Target, a bacterial protein annotated as superoxide dismutase (possibly a single domain): MYRVIEMYGDYEPWWFIEGWEEDVIMSQSFDKYYDALKYYKSCWFELEKKNPLYKSRSDLMTIFWDPADKRWCDECDEYLQQYHSLALLQDEQVIPDEKLRPGYEKQTGQEKHRSCRMKWR

Starting binder, a nanobody of 120 residues: QVQLQESGGGLVQPGGSLRLSCAASGLTISNYILSWYRQAPGKERELVATTESFGDDTQYADSVKGRFTISRDNAKNTVSLQMNSLKPEDTAVYYCNLLYNVLGSRDEYWGQGTQVTVSS

Modelled complex:
């Protein structure tokens, strides 16, 4: 089973911070990989329209962001970049190496380091 | 049984280099977030470097950025920390950490630690 998720929050999808499921704003399940991939690409295009920057990876995870979209974090004593993100998961896990898609790897920006992220819960 | 074995610590002069290694047995590291932590006497344990399961996004503590490099070798089932331009402030016990946190399940392992001492 395949699932395409959209998330919005403080973290890129590939860190899976404890409680990451609370950042999920859309989720769609598919029996067939190709159907999930079509849906992933459709969501990708829509998010690209709304966000000036992205980083798309061959493991079918992407972050989209606007540099102006930040929130203050009291615990971190800093502003945190907010990310809209997509992930395509297989059986609730990252996709296996044989399904990597190198042609999907592209970016217009780079994620930002932050000290708050370095502290795991 | 899962075991993490750190090696490569020791005594080094300021400005010197060390390479720490953490060999895992009883699991395959490829899907884990890999990290190095350190703890100096009387201080809280702090994250030094981390890399996610794909190996693309890698983060460093500000105090070590540009001097330390984390790397993973899935074929050898090891994570390493290359430490260059060492300072007395880097003196600590260094721990490797493996974290799998998908599906709301958390699976975390710690090494026993290896001492790094930077002193004249």
């Amino acid at each position: 089973m395949y699932r395409v998720i959209e998330m919005y929050g403080d973290y890129e999808p590939w860190w899976f911070i404890e409680g990451w499921e609370e950042d999920v704003i859309m989720s769609q399940s598919f029996d067939k990989y190709y159907d999930a991939l079509k849906y992933y690409k459709s969501c990708w295009f829509e998010l690209e329209k709304k966000n000036p920057l992205y980083k798309s990876r061959s493991d079918l995870m992407t972050i989209f962001w606007d540099p102006a979209d930040k929130r203050w974090c009291d615990e971190c004593d800093e502003y945190l970049q907010q990310y809209h993100s997509l992930a395509l998961l297989q059986d609730e896990q990252v996709i296996p190496d044989e399904k990597l898609r190198p042609g999907y790897e592209k970016q217009t920006g780079q994620e930002k380091h932050r000290s708050c992220r370095m502290k795991w819960r | 049984q899962v075991q993490l074995q750190e090696s490569g610590g020791g005594l080094v002069q300021p400005g010197g280099s060390l390479r720490l290694s953490c060999a895992a047995s009883g699991l395959t590291i490829s899907n884990y977030i890999l990290s190095w932590y350190r703890q100096a006497p009387g201080k809280e344990r702090e994250l030094v470097a981390t890399t996610e399961s794909f190996g693309d996004d890698t983060q460093y503590a500000d105090s070590v950025k540009g001097r330390f490099t984390i790397s993973r070798d899935n074929a050898k089932n090891t994570v390493s920390l290359q430490m260059n331009s060492l300072k007395p402030e880097d003196t600590a016990v260094y721990y490797c950490n493996l974290l799998y946190n998908v599906l709301g399940s958390r699976d975390e392992y710690w090494g026993q630690g290896t001492q790094v001492t930077v002193s004249s």

The site includes an aromatic stretch of the target (W14 and W15 in a helix, F16 in a loop), the basic strand residues K55 and R57 beside the acidic D59, the segment from E92 to L100, and the C-terminal tail. Both chains are numbered sequentially, without an antibody numbering scheme. Every structure and outcome here is computed, and none is measured. Each round makes substitutions in the incumbent, the best design so far, and is judged against it.

Round 1. What happens when the binder takes F54W and D56E, both in CDR2?

Prediction: The variant comes out behind. In the incumbent, F54 rests against the target's R57, D59 and L100, while D56 forms salt bridges with K55 and R57. Both substitutions keep the chemistry but add size, which may crowd this patch. The variant has no reliable pose, and their effects cannot be separated.

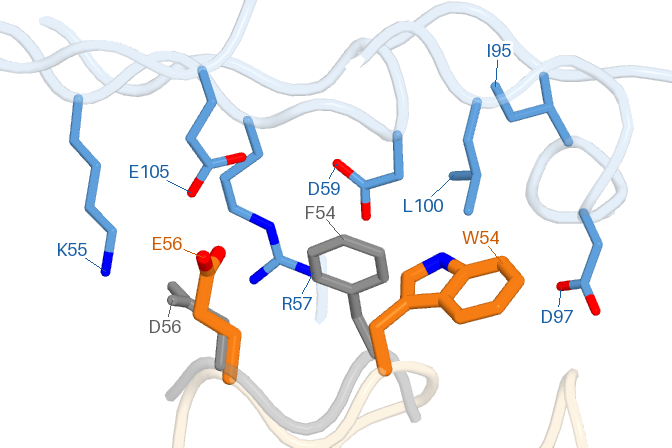
F54W and D56E near target K55, R57, D59 and L100, with old side chains gray, new ones orange and target residues blue. In every panel, a dashed line is a polar contact in that particular model; only those that persist from model to model count as bonds in the text.

Round 2. How does the design fare with Y100Q and N101I in CDR3?

Prediction: Computed binding goes down sharply. Binder Y100 only grazes target Q93, but N101 hydrogen-bonds to the backbone of target F16, which an isoleucine side chain cannot do. That is a plausible cost, though the variant cannot be placed with confidence and either substitution may contribute.

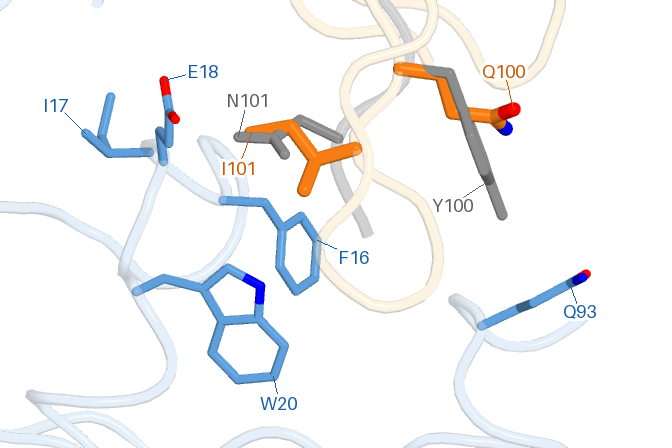
Y100Q and N101I laid onto the incumbent's pose, near target F16, E18 and Q93.

Round 3. What does G104K in CDR3 do?

Prediction: It makes a far poorer predicted binder, with no dependable pose. G104 hardly reaches target E21, so the contacts do not explain the loss. This version of the loop may need glycine's flexibility.

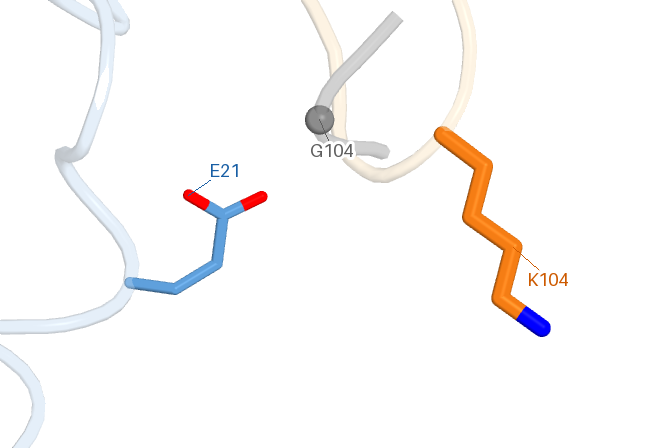
G104K laid onto the incumbent's pose, near target E21.

Round 4. What follows from D57N in CDR2?

Prediction: The variant is far inferior by the score. Binder D57 lies near the target's acidic E12 and E111, so removing its charge might seem helpful. However, it also hydrogen-bonds to W14 and W15, and the variant finds no convincing pose. Those bonds may depend on a carboxylate, a stronger acceptor than an amide.

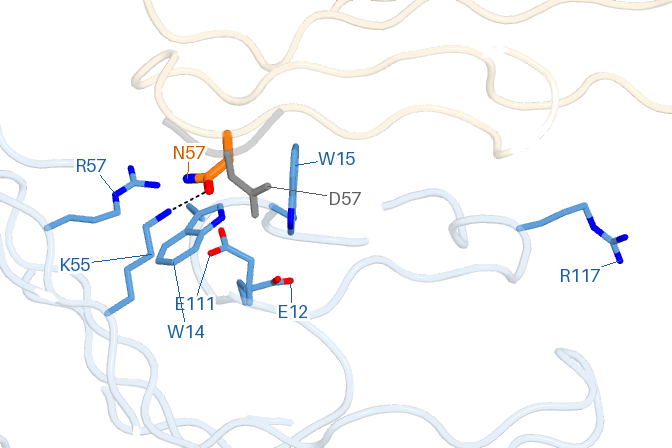
D57N near target E12, W14, W15 and E111.

Round 5. How do Q59F in CDR2 and L103E in CDR3 compare with the incumbent?

Prediction: They come out far behind, and the pose is uncertain. Binder Q59 lies against target W15, H113 and M118 and hydrogen-bonds to H113, a bond phenylalanine cannot keep. L103 touches target E92, where a glutamate would bring like charges together. Either could be responsible.

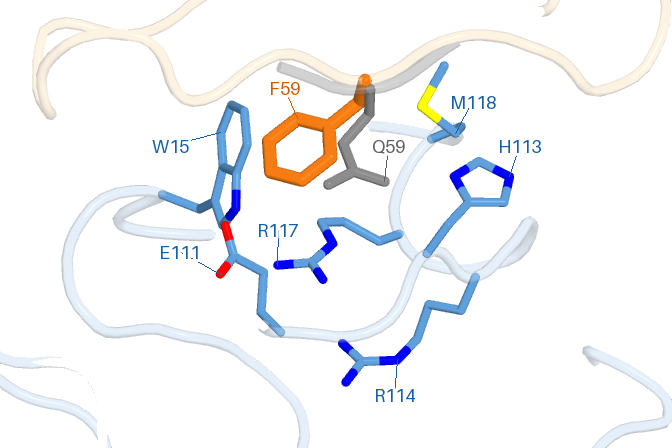
Q59F laid onto the incumbent's pose, near target W15, H113 and M118.

Round 6. What is the effect of D56Y in CDR2 with L103Q in CDR3?

Prediction: Computed binding goes down. Y56 lies against target R57 and E105 and hydrogen-bonds to S58, but the salt bridges to K55 and R57 are gone, and binder F54 loses its contact with R57. Q103 touches target E92 as leucine did. The lost charge pairs are the likelier cause, although D56Y is not tested alone.

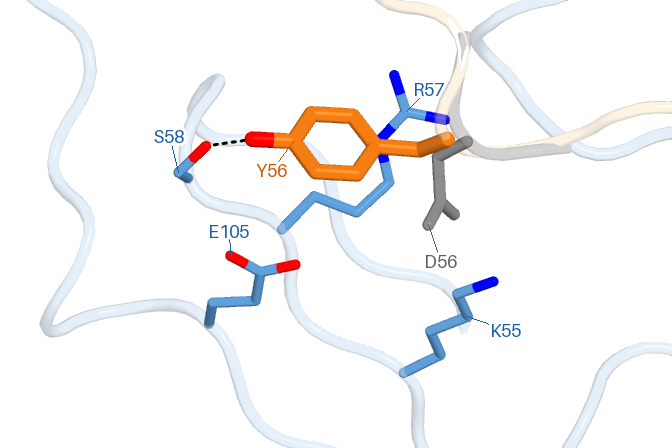
D56Y near target K55, R57, S58 and E105.

Round 7. Where do T50N and E52Q, both in CDR2, leave the design?

Prediction: They leave it far behind, without a trustworthy pose. Binder T50 sits against target W15, and E52 touches both W14 and W15 while forming a salt bridge with R57. Glutamine keeps the shape but not the charge, which may matter, though T50N could share the blame.

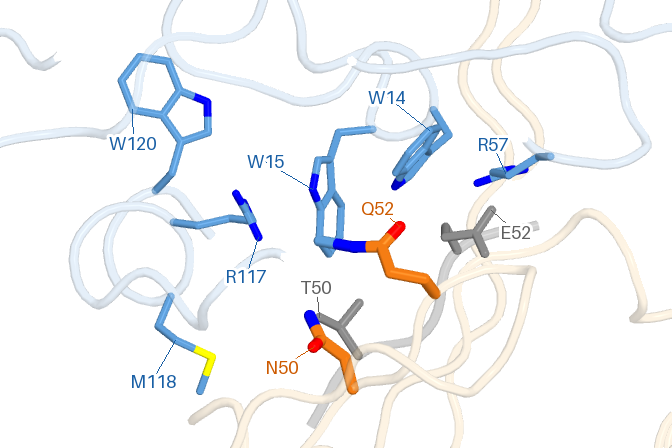
T50N and E52Q near target W14, W15 and R57.

Round 8. What happens with D56N in CDR2 and Y100R in CDR3?

Prediction: This is a poorer predicted binder, and its placement is uncertain. Asparagine cannot keep D56's salt bridges to target K55 and R57, whereas Y100 has only a marginal contact with Q93 to lose. That points tentatively to position 56.

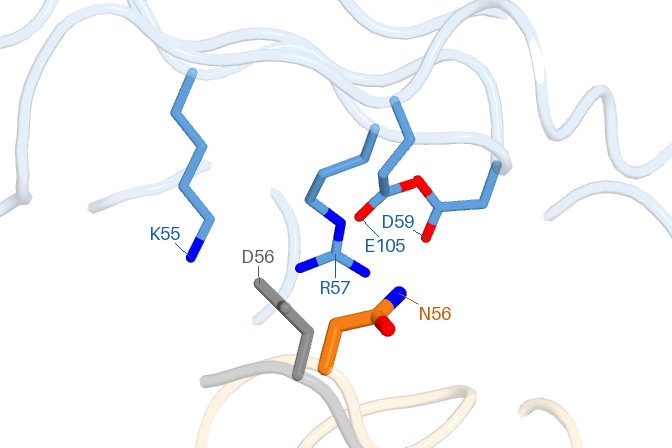
D56N near target K55, R57, D59 and E105.

Round 9. How does E52V in CDR2 fare by itself?

Prediction: Computed binding falls steeply, and no reliable pose emerges. Valine has neither the charge to pair with target R57 nor glutamate's reach along W14 and W15. Together with round 7, this suggests that position 52 needs its acid even beside aromatic rings.

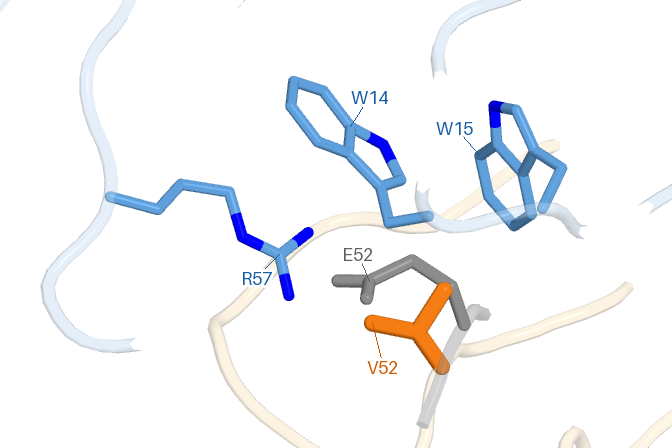
E52V near target W14, W15 and R57.

Round 10. What does I33L in CDR1 do?

Prediction: The variant comes out ahead and becomes the incumbent. Leucine lies against target W15 as isoleucine did. Elsewhere, binder N31 and Y100 gain contact with target V94, and V102 with L89, while F54 loses L100 and D57 loses part of its hold on W14 and W15. The different branching may let the binder settle differently, but no single contact explains the gain.

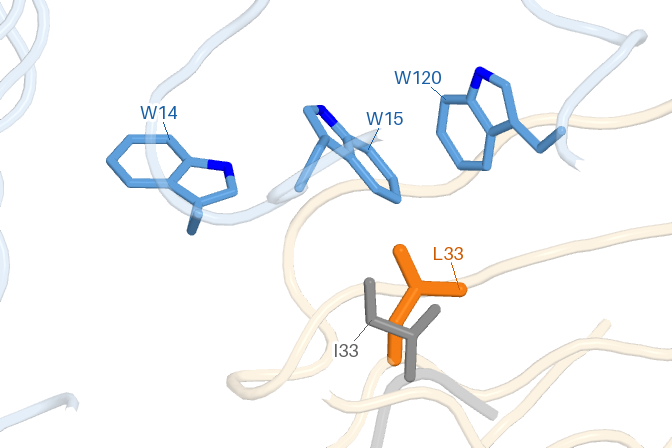
I33L near target W14, W15 and W120.

Round 11. What comes of S30R in CDR1 with V102H in CDR3?

Prediction: The pair is superior by the score, and both substitutions carry forward. S30 scarcely reaches target D97, but the longer, positive R30 forms a salt bridge with it and hydrogen-bonds to the I95 backbone. H102 gives up valine's contacts with target F16, L89 and Q93, while binder N31 shifts from V94 to Q93. R30 looks like the source of the gain, but neither change is isolated.

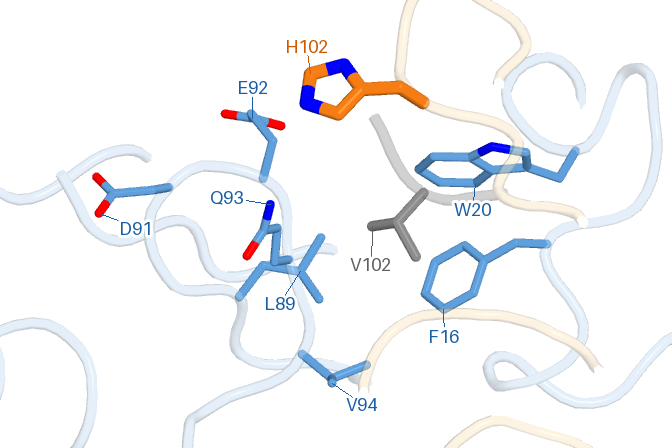
V102H near target F16, L89, E92 and Q93.

Round 12. How does Y100R in CDR3 fare on its own?

Prediction: Computed binding is about level, so the incumbent stays. Binder Y100 now hydrogen-bonds to the backbone of target E92 and rests on Q93. Arginine only brushes Q93, but H102 picks up contact there, perhaps compensating. This tolerance fits D56N being the costlier change in round 8, although the background differs.

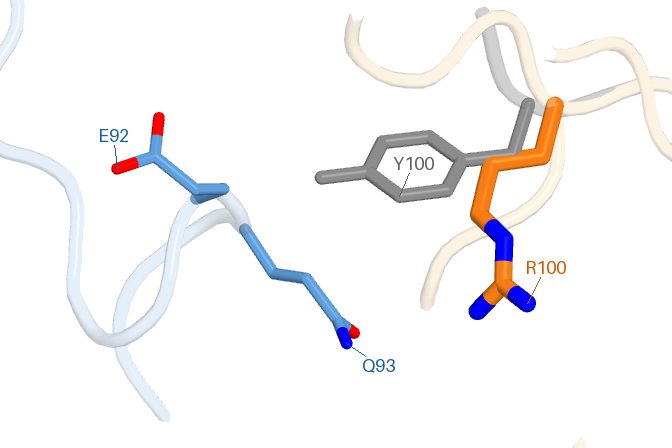
Y100R near target E92 and Q93.

Round 13. What is the effect of S53K in CDR2?

Prediction: The variant falls behind. Serine makes only slight contact with target V94, and lysine adds a salt bridge to D97. However, binder R30 loses its hydrogen bond to the I95 backbone, and N31 loses its contacts with Q93. A second positive side chain at D97 seems to disturb more than it adds.

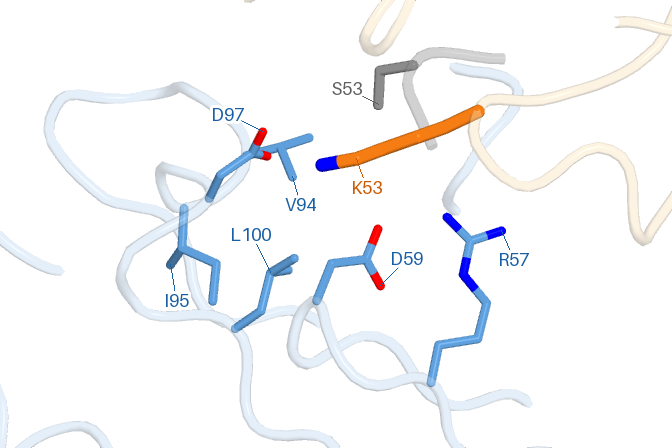
S53K near target V94, I95 and D97.

Round 14. What happens with F54L in CDR2?

Prediction: Computed binding goes up greatly, and this is the new incumbent. Leucine touches the same target residues as phenylalanine: R57, D59 and L100. In addition, binder R30 now lies against target V94 and N31 hydrogen-bonds to its backbone. A smaller hydrophobic side chain may let CDR1 seat more closely, consistent with the suspected crowding by tryptophan in round 1.

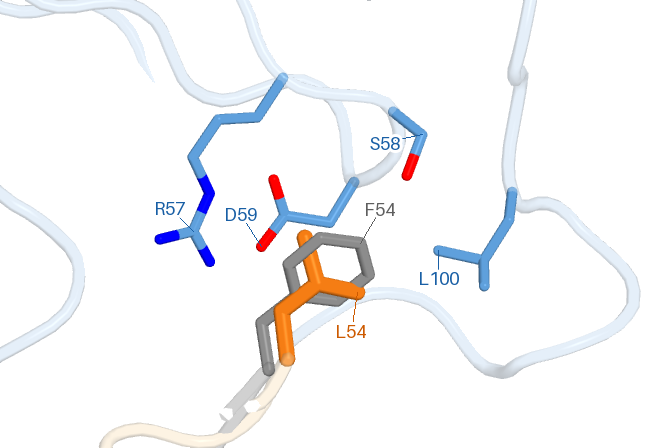
F54L near target R57, D59 and L100.

Round 15. What does G104K in CDR3 do in the present incumbent?

Prediction: The two designs are roughly tied, and glycine stays. G104 is at the edge of target E21, and lysine makes no lasting target contact. The contrast with round 3 shows that the cost depends on the rest of the binder, perhaps because the interface is now better anchored elsewhere.

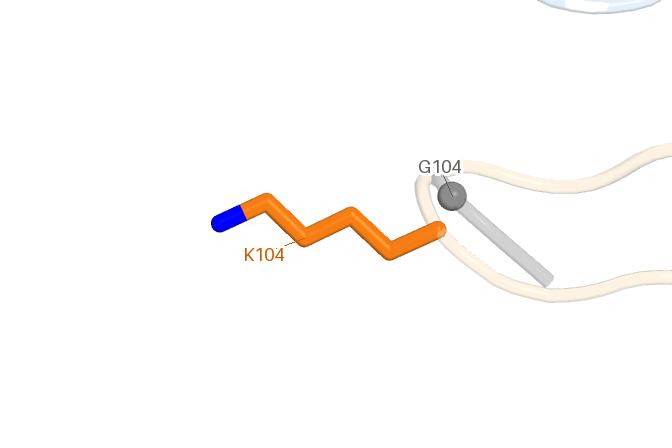
G104K, with no target residue close enough to be drawn.

Round 16. How does T51Y in CDR2 fare?

Prediction: It is far inferior by the score and has no convincing pose. T51 has minimal contact with target W15, so lost contacts offer little explanation. A bulky ring here may distort the segment that positions binder T50 and E52.

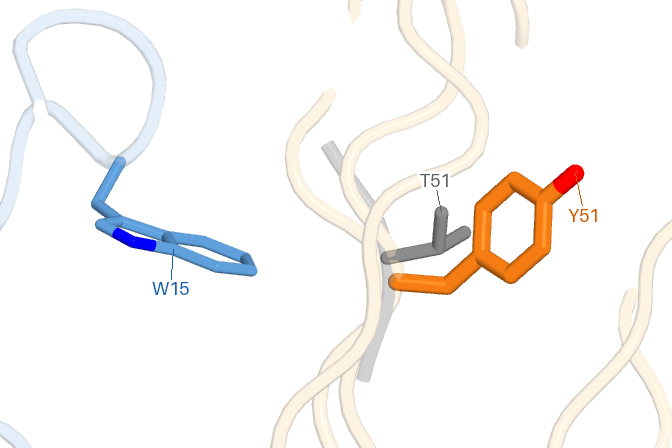
T51Y near target W15.

Round 17. What follows from L54E in CDR2?

Prediction: The result is a far poorer predicted binder. Glutamate still touches target R57 and D59, but it loses L100 and sets its negative charge beside that of D59. Binder D56 also loses its salt bridge with R57, and R30 and S53 lose contact with V94. Despite the nearby arginine, this spot appears to suit a nonpolar side chain.

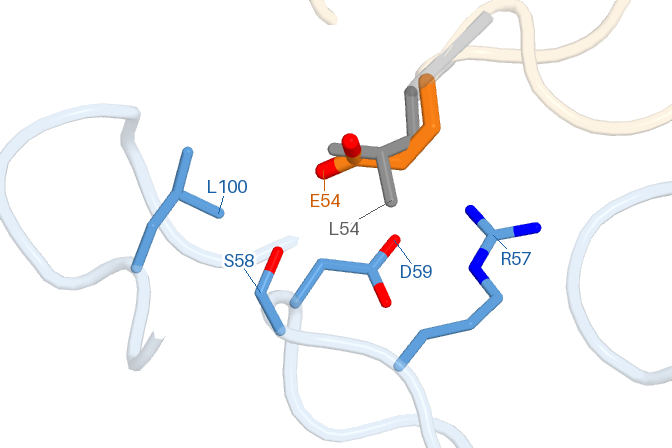
L54E near target R57, D59 and L100.

Round 18. What is the effect of L33R in CDR1?

Prediction: The variant comes out ahead and takes over as incumbent. Leucine touches only target W15. Arginine keeps that contact, adds W120 and hydrogen-bonds to the backbones of W15, F16 and R121. Binder N101 also gains a bond to the R121 backbone, Y100 reaches F16, and D57 regains its bond to W15. Arginine probably suits this spot because its long chain can lie along tryptophan while its tip donates hydrogen bonds to backbone carbonyls.

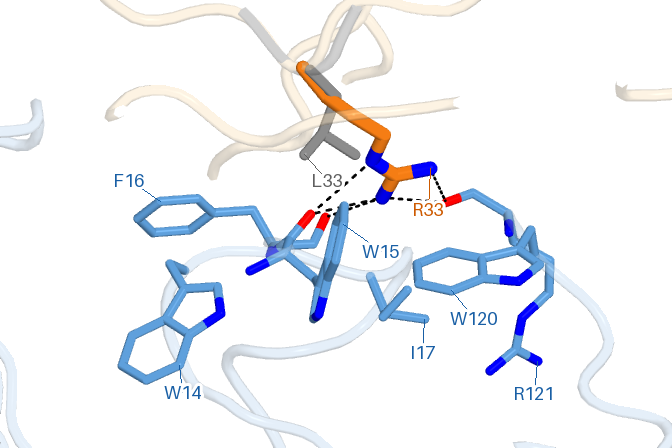
L33R near target W15, F16, W120 and R121.

The best design overall carries S30R, I33R (by way of leucine), F54L and V102H. It is a far better predicted binder than the start, and its interface is modelled with confidence.

Final sequence: QVQLQESGGGLVQPGGSLRLSCAASGLTIRNYRLSWYRQAPGKERELVATTESLGDDTQYADSVKGRFTISRDNAKNTVSLQMNSLKPEDTAVYYCNLLYNHLGSRDEYWGQGTQVTVSS

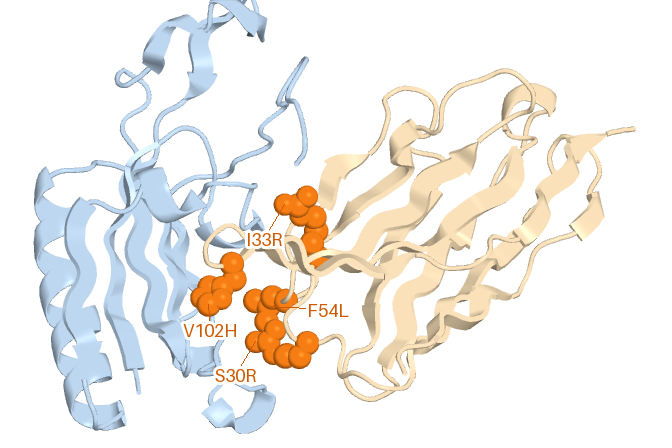
The whole final complex, with the target pale blue, the binder pale orange and side chains that differ from the start as orange spheres.

The predictions favor a binder that surrounds the target's W14, W15 and F16. Arginine at binder position 33 combines ring contact with backbone hydrogen bonds, and aspartate at 57 bonds to both tryptophans. T50, Q59 and N101 also contact this patch, although they are changed only in pairs. Opposite target K55 and R57, the predictions favor glutamate at 52 and, less certainly, aspartate at 56. Between these acids, position 54 does best with a compact hydrophobic residue, leucine, reaching target L100. Along target V94 to D97, the favored arrangement is arginine at 30, with N31 bonding to the backbone and serine at 53.

The predictions disfavor removing the CDR2 acids, adding an acid at 54 beside target D59, putting a bulky ring at 51, and placing lysine at 53 where R30 already pairs with D97. Positions 100 and 104 tolerate a basic residue in the later designs but gain nothing from it.